Nanobody mutations against a Planctomycetota globin

The target was a globin from Planctomycetota.

Target sequence: MLPLGQSDSTPTATIFQRLGGAEPFWRIARAFYGRIDKHTDLRPMFPADLEEPIRNQAEFLMQYFGGPQDYSNRKGHPRLRMRHAPYKIGVAERNWWMDTMRLALEDAAIPEPERGEMIKYFEHVATFLINTD

Starting nanobody, numbered sequentially along the chain: QVQLQESGGGVVGPGGSLRLACAFSGRTISGYAMAWFRQTPGEERDFVAAISKSGSITSYGDFVEGRFTITRDNAKNTVNLQMNFLKPEDTADYYCAALDTKRLSIEIDYWGQGTQVTVSS

The two are predicted to dock like this:
């Protein structure tokens, strides 16, 4: 928080700022779900309409990496999350998810070092998708 | 209303310890993977630790270096972060997070409001 009436320092630039704003995050989400839409094994695990998942992912990643808080401002609305039948998510599904995300980052032309930093975060959270432990 | 609430933050000297707790209002933690993140002003949130739904898998950010331990107690409906050997660079707001393991999506379902940890220099 900047002091009242005074400003003499700038925080380290976030990934959101370094990538130039929101558009790259929308590119990532669209690329990810474009690949999901064609993925024979993963597609059944996602809802028929991918627009809400795309929005959710884009806004979540923007917020997590230092952008606007649109995701948090929406998060309490019950209809923003589609309920699915529980799927068994093991190592194979986790790895397919990670592979799809790596390709989406390439499709979205996310540069280094930002791509590597984002992959590090994804590696941690993707392991926690596993529900058969 | 469903909400995660952190507690246990405070001020401590270098080398000290704090134990953070996070409780779910209106839900059990039993269906969720749980995590802690931290954030300093103007920075991105940084991953601290996570624990699987069953508690059998844990993961820690590199900077933790064995100093923190995440645990869960489904009977008490809490997740905890024991922080030992605290350093000034550990000063941050610490956030609890819950991830629904029913779907193949990493979007965090619930965030807490945060609890401040300050390690005095």
């Amino acid at each position: 928080m900047l002091p009242l009436g005074q400003s003499d320092s700038t925080p380290t630039a976030t990934i959101f700022q370094r990538l130039g704003g929101a558009e790259p995050f929308w590119r990532i989400a669209r690329a990810f779900y474009g690949r999901i839409d064609k993925h024979t094994d993963l597609r059944p695990m996602f809802p028929a309409d991918l627009e809400e998942p795309i929005r959710n992912q884009a806004e979540f990643l923007m917020q997590y990496f230092g952008g606007p808080q649109d995701y948090s401002n929406r998060k309490g609305h019950p209809r923003l999350r589609m309920r699915h039948a529980p799927y068994k998510i093991g190592v194979a599904e986790r790895n397919w998810w990670m592979d799809t995300m790596r390709l989406a980052l390439e499709d979205a032309a996310i540069p280094e070092p930002e791509r590597g930093e984002m992959i590090k975060y994804f590696e941690h959270v993707a392991t926690f998708l596993i529900n058969t432990d | 209303q469903v909400q995660l609430q952190e507690s246990g933050g405070g001020v401590v000297g270098p080398g000290g310890s704090l134990r953070l707790a996070c409780a779910f209002s209106g839900r059990t933690i039993s269906g969720y993977a749980m995590a802690w993140f931290r954030q300093t002003p103007g920075e991105e949130r940084d991953f601290v630790a996570a624990i699987s739904k069953s508690g059998s898998i844990t993961s820690y950010g590199d900077f933790v270096e064995g100093r923190f331990t995440i645990t869960r107690d489904n009977a008490k409906n809490t997740v905890n972060l024991q922080m030992n050997f605290l350093k000034p660079e550990d000063t941050a707001d610490y956030y609890c997070a819950a991830l629904d393991t029913k779907r193949l999506s990493i979007e965090i379902d619930y965030w807490g409001q945060g609890t401040q940890v300050t390690v005095s220099s």

All structures and outcomes here came from computer prediction, with nothing measured in a lab.

Trial 1, A50->D + L99->I, greatly underperformed the starting design in silico. Both original binder residues, in CDR2 and CDR3 respectively, had rested against target F128, and the mutant could not be placed on the target with confidence. Burying a charge beside that ring may have been costly, but the two mutations were not separated. The start remained the template, the best design so far and the basis for the next trial.

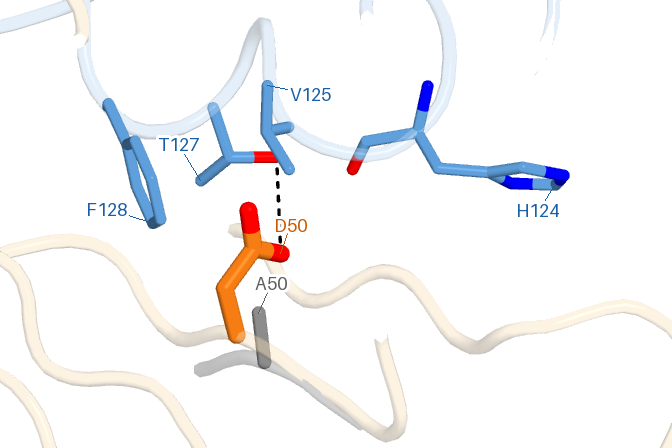
A50->D near target H124, V125, T127 and F128, with the old side chain gray, the new one orange and target residues blue. Dashes in these pictures mark polar contacts in a single prediction; some don't hold up in repeat predictions, and the text doesn't count them.

Trial 2, L99->V in CDR3, outperformed the template in silico. The shorter valine still met target F128, but the pose shifted: binder A35 and F37 reached that ring as S52 and S59 left it. Binder F47 gained target V125, and binder E44 no longer sat near the like charge of target E117. The smaller side chain may have let F128 settle closer to the framework. V99 was carried forward.

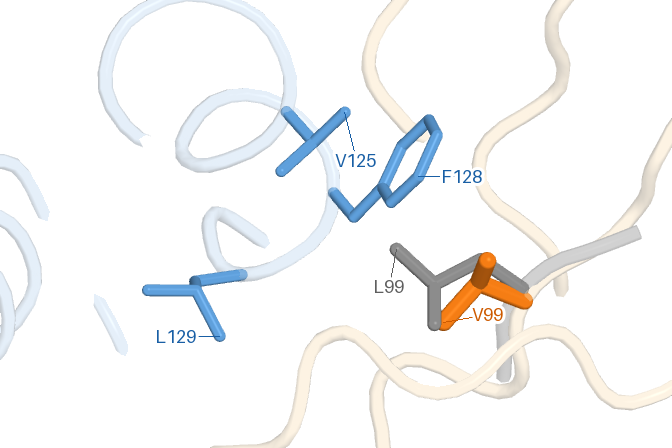
L99->V with target V125, F128 and L129.

In trial 3, L104->F in CDR3 outperformed the template. Leucine had occupied a hydrophobic pocket formed by target M45, F46, I89, W97 and L129. Phenylalanine kept these neighbors and also reached target L42 and E93, suggesting that the pocket had room to fill. Elsewhere, binder S59 traded its hydrogen bond to the target H124 side chain for bonds to the H124 backbone and target T127. F104 joined the template.

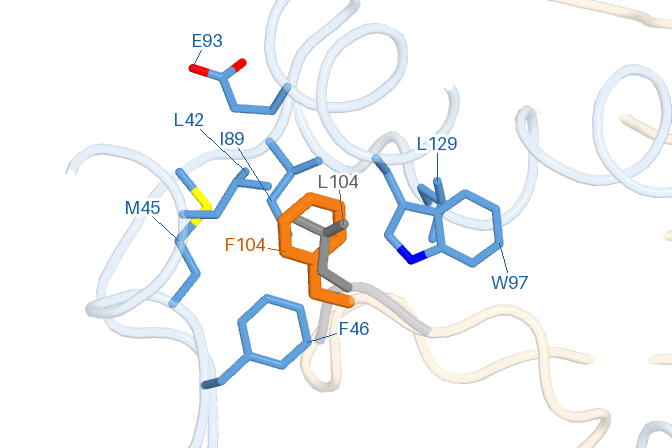
L104->F among target L42, M45, F46, I89, E93, W97 and L129.

Trial 4, K53->R in CDR2, performed about the same as the template and was not kept. Both side chains lay against target N131. Arginine added a hydrogen bond to its backbone, a gain perhaps offset when binder S52 and I57 lost contact with target D133.

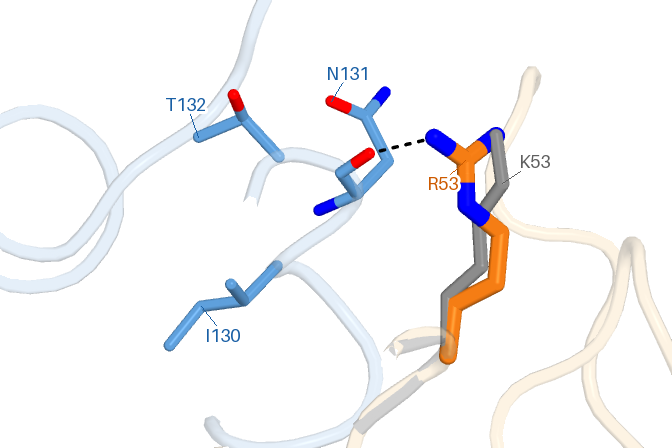
K53->R beside target I130, N131 and T132.

T58->E in CDR2, trial 5, made little difference. Threonine had only grazed target T127, and glutamate found no stable partner, as might be expected at the rim of an interface. Binder S52 and I57 again lost target D133, at no evident cost. The template stood.

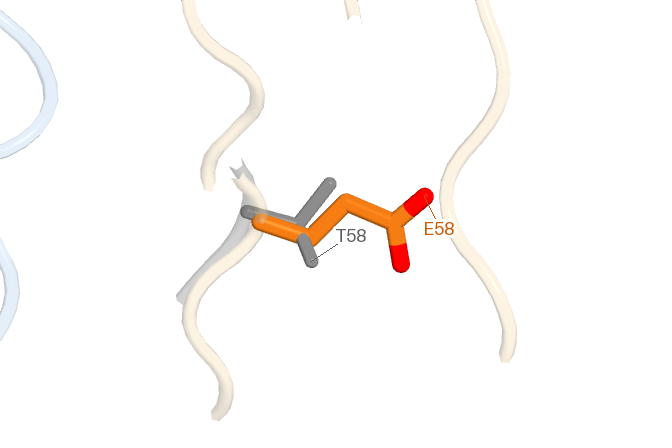
T58->E, with no target residue close enough to draw.

Trial 6, A50->R in CDR2, underperformed by a wide margin and was discarded. Alanine had fitted against target T127 and F128. Arginine touched both and even hydrogen-bonded to the T127 backbone, but binder F37, F47 and S52 lost target Y121, V125 and I130, respectively. A long, charged side chain probably disturbed a snug site, a reading also compatible with the aspartate in trial 1.

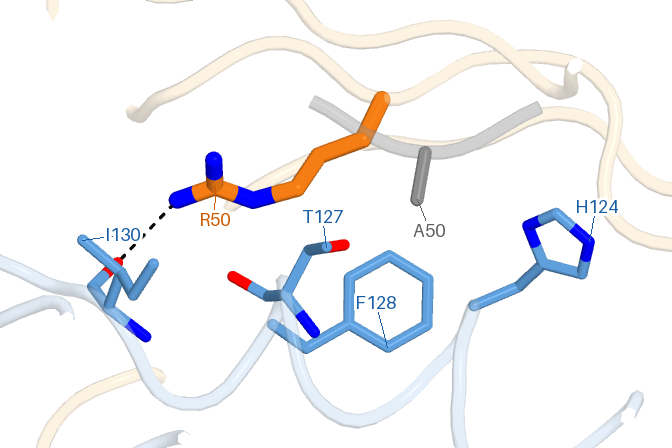
A50->R near target H124, T127, F128 and I130.

With I57->V in CDR2, trial 7 came out roughly level with the template, which was retained. Valine kept target I130 and exchanged target D133 for T127. Hydrogen bonds from binder S52 and S56 to D133, and from binder T101 to target N131, disappeared, suggesting that this polar edge tolerated some rearrangement.

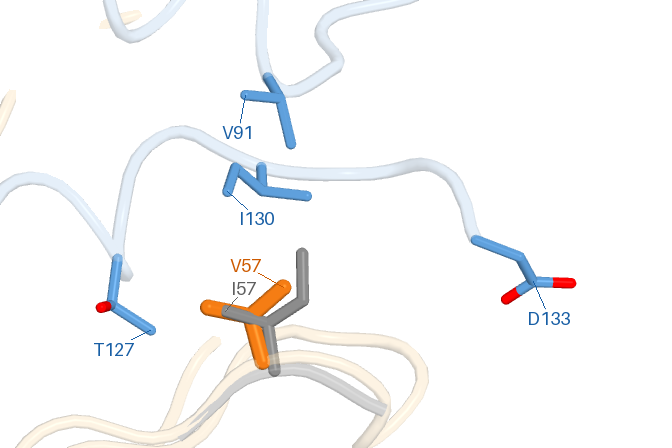
I57->V with target V91, T127, I130 and D133.

Trial 8 made I108->F in CDR3 and strongly underperformed in silico. Isoleucine had touched target F60 and F128 while its backbone hydrogen-bonded to target Y71. Phenylalanine added target V125 but lost that bond, and binder F37 and A50 parted from target F128 and T127, respectively. The ring was probably too bulky for this space, so I108 stayed.

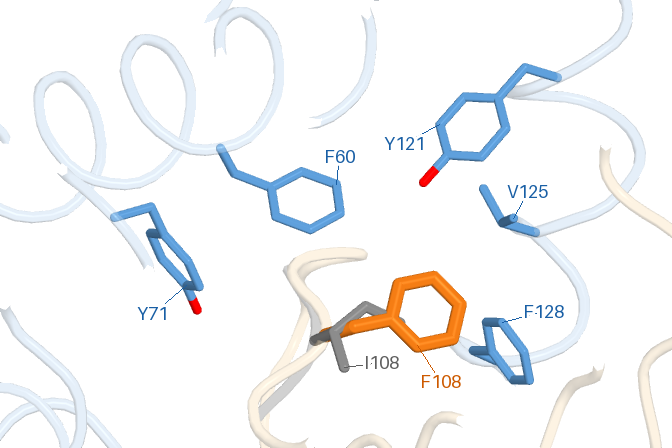
I108->F among target F60, Y71, Y121, V125 and F128.

In trial 9, T101->H in CDR3 underperformed and was dropped. Threonine had lain against target N131 and formed a backbone hydrogen bond with it. Histidine stayed beside N131 but bonded instead to the backbone of target F128 and I130, while binder S52 lost I130. The new bonds may not have repaid the cost of accommodating a larger side chain.

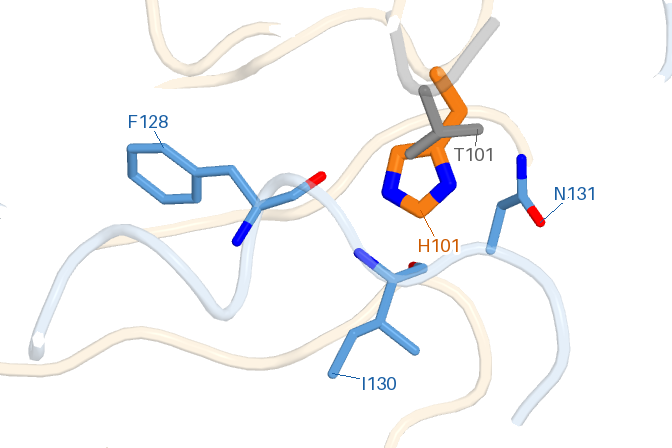
T101->H beside target F128, I130 and N131.

E107->F in CDR3 underperformed heavily in trial 10. Both side chains contacted target N56, Q57, F60 and Y71, but the mutant lost the hydrogen bonds from binder I108 to Y71 and from binder S59 to target T127. Glutamate may have better suited the polar N56 and Q57 while holding the adjacent backbone in place. The template kept E107.

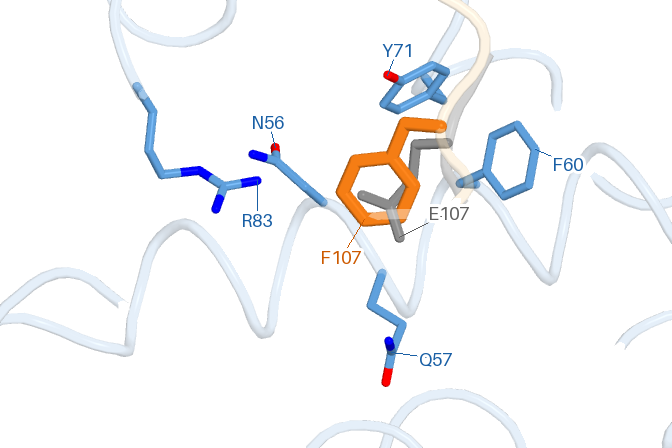
E107->F near target N56, Q57, F60, Y71 and R83.

Trial 11, S59->L in CDR2, greatly underperformed the template and was set aside. Serine had hydrogen-bonded to target T127 and the backbone of target H124. Leucine, having no hydroxyl, merely leaned on H124, and binder F47, A50 and S52 lost target V125, T127 and I130, respectively. Both lost polarity and added bulk could have contributed.

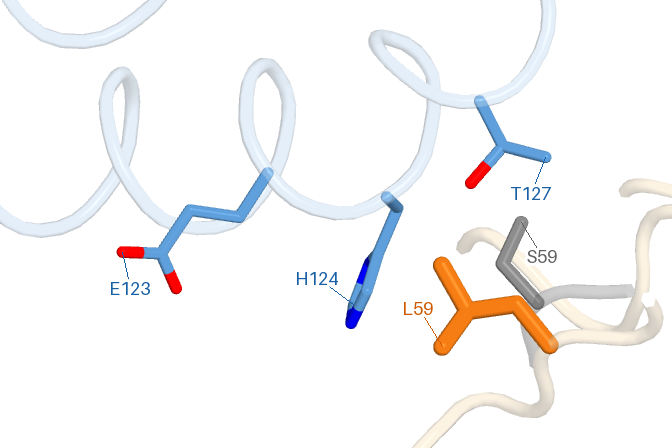
S59->L with target E123, H124 and T127.

Trial 12, I51->G in CDR2, roughly matched the template and was not adopted. Either residue made only glancing contact with target T127, which probably explained the tolerance. Binder S59 gave up its existing hydrogen bonds for one to the target H124 side chain, so its exact partner seemed negotiable.

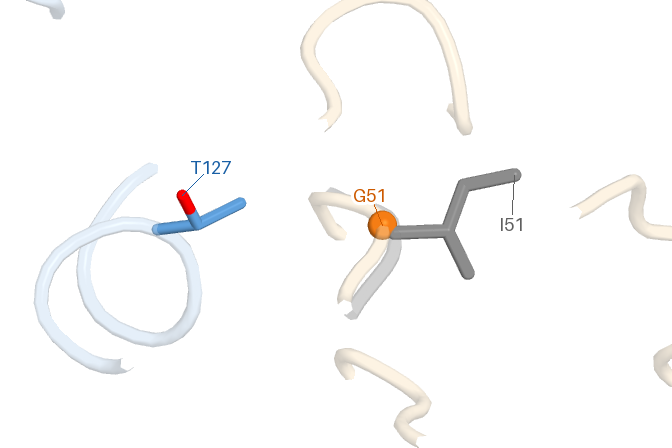
I51->G beside target T127.

Trial 13 combined S54->G + R103->K and outperformed the template in silico. In CDR2, glycine replaced serine's hydrogen bond to target D133 with one from its backbone, and binder S56 engaged D133 more fully as I57 let go. In CDR3, a faint contact between arginine and target F46 became a faint one between lysine and target M82. Glycine's flexibility may have helped the loop cradle D133, but neither mutation was tried alone, so neither could be credited. Both entered the template.

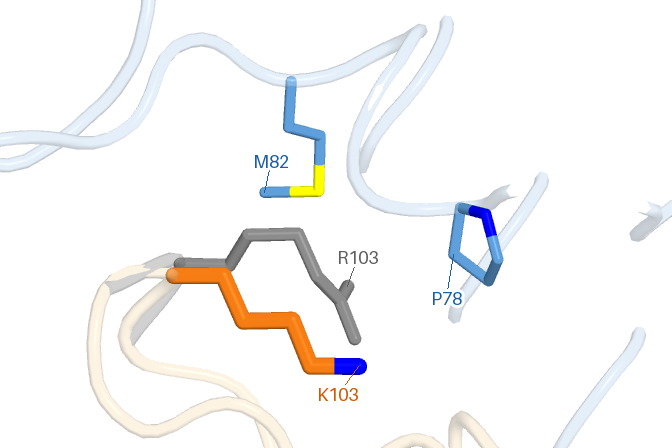
R103->K near target P78 and M82.

K102->S in CDR3 left performance essentially unchanged in trial 14 and was not kept. Lysine had touched target H84, whereas serine touched target P86, and binder T101 no longer rested against target N131. This target loop apparently had no particular need for the lysine's charge.

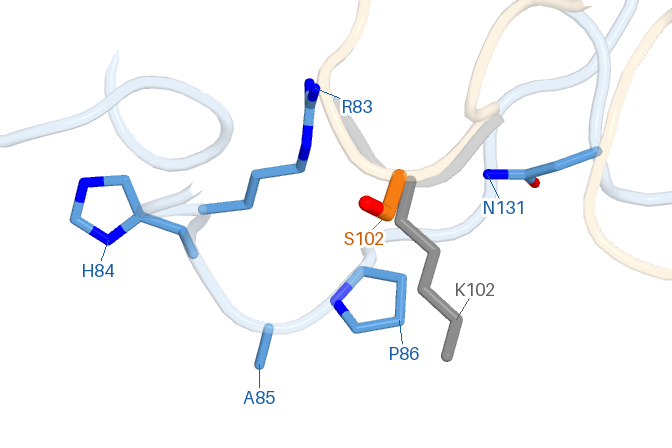
K102->S with target R83, H84, A85, P86 and N131.

Trial 15, S56->G in CDR2, was about on par with the template, which stayed as it was. Glycine lost serine's side-chain contacts with target D133 but preserved the backbone hydrogen bond, and binder Y110 gained target P78. The hydroxyl appeared dispensable.

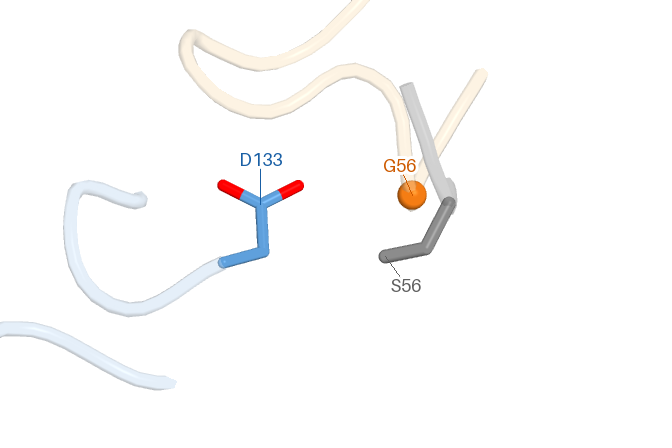
S56->G beside target D133.

In trial 16, Y32->W in CDR1 had no clear effect and was not carried forward. Neither aromatic side chain held a lasting contact with the target, so the larger ring presumably had nothing to engage.

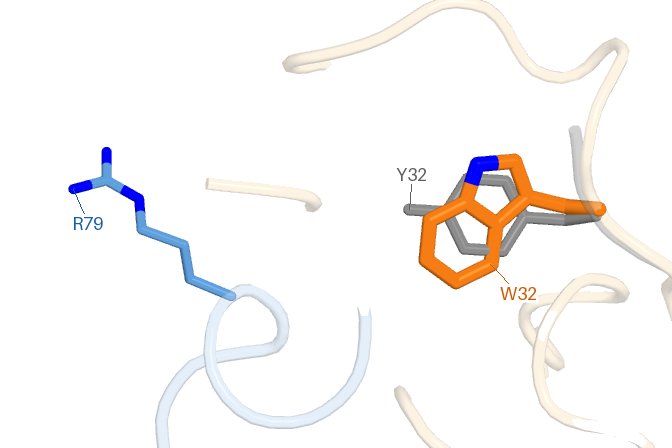
Y32->W with target R79.

The best design overall came from trial 13 and carried S54->G + L99->V + R103->K + L104->F. It far outperformed the start in silico, and its interface was predicted with confidence.

Final sequence: QVQLQESGGGVVGPGGSLRLACAFSGRTISGYAMAWFRQTPGEERDFVAAISKGGSITSYGDFVEGRFTITRDNAKNTVNLQMNFLKPEDTADYYCAAVDTKKFSIEIDYWGQGTQVTVSS

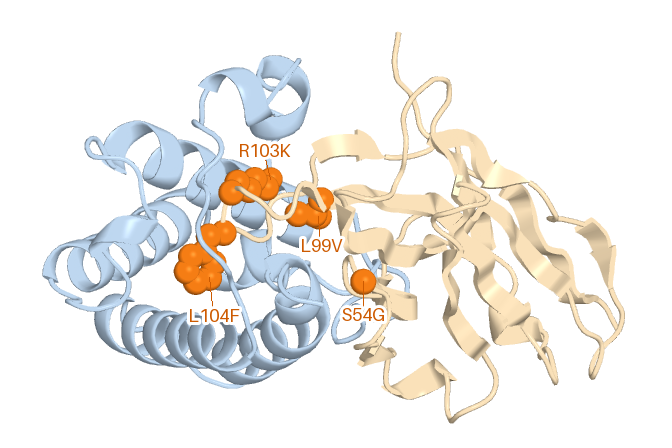
The whole final complex, with the target pale blue, the binder pale orange and side chains that differ from the start as orange spheres.

Against this target, the predictions favored a close hydrophobic fit around target F128, supplied by binder A33, A35, F37, A50, V99 and I108. They favored a large aromatic at binder 104 for the pocket lined by target F46, W97 and L129, with binder I106 alongside. Around this core they preferred a small hydrogen-bonding residue at binder 59 facing target H124, threonine at 101 beside target N131, glutamate at 107 near target N56 and Q57, and a CDR2 backbone able to bond to target D133.

The predictions disfavored charge or bulk at binder 50, leucine at 59, and the rings tried at 101, 107 and 108, even when these created new contacts. The substitutions tried at binder 32, 51, 53, 56, 57, 58 and 102 changed little. Extra size paid off only at 104, where the target appeared to have a pocket to receive it.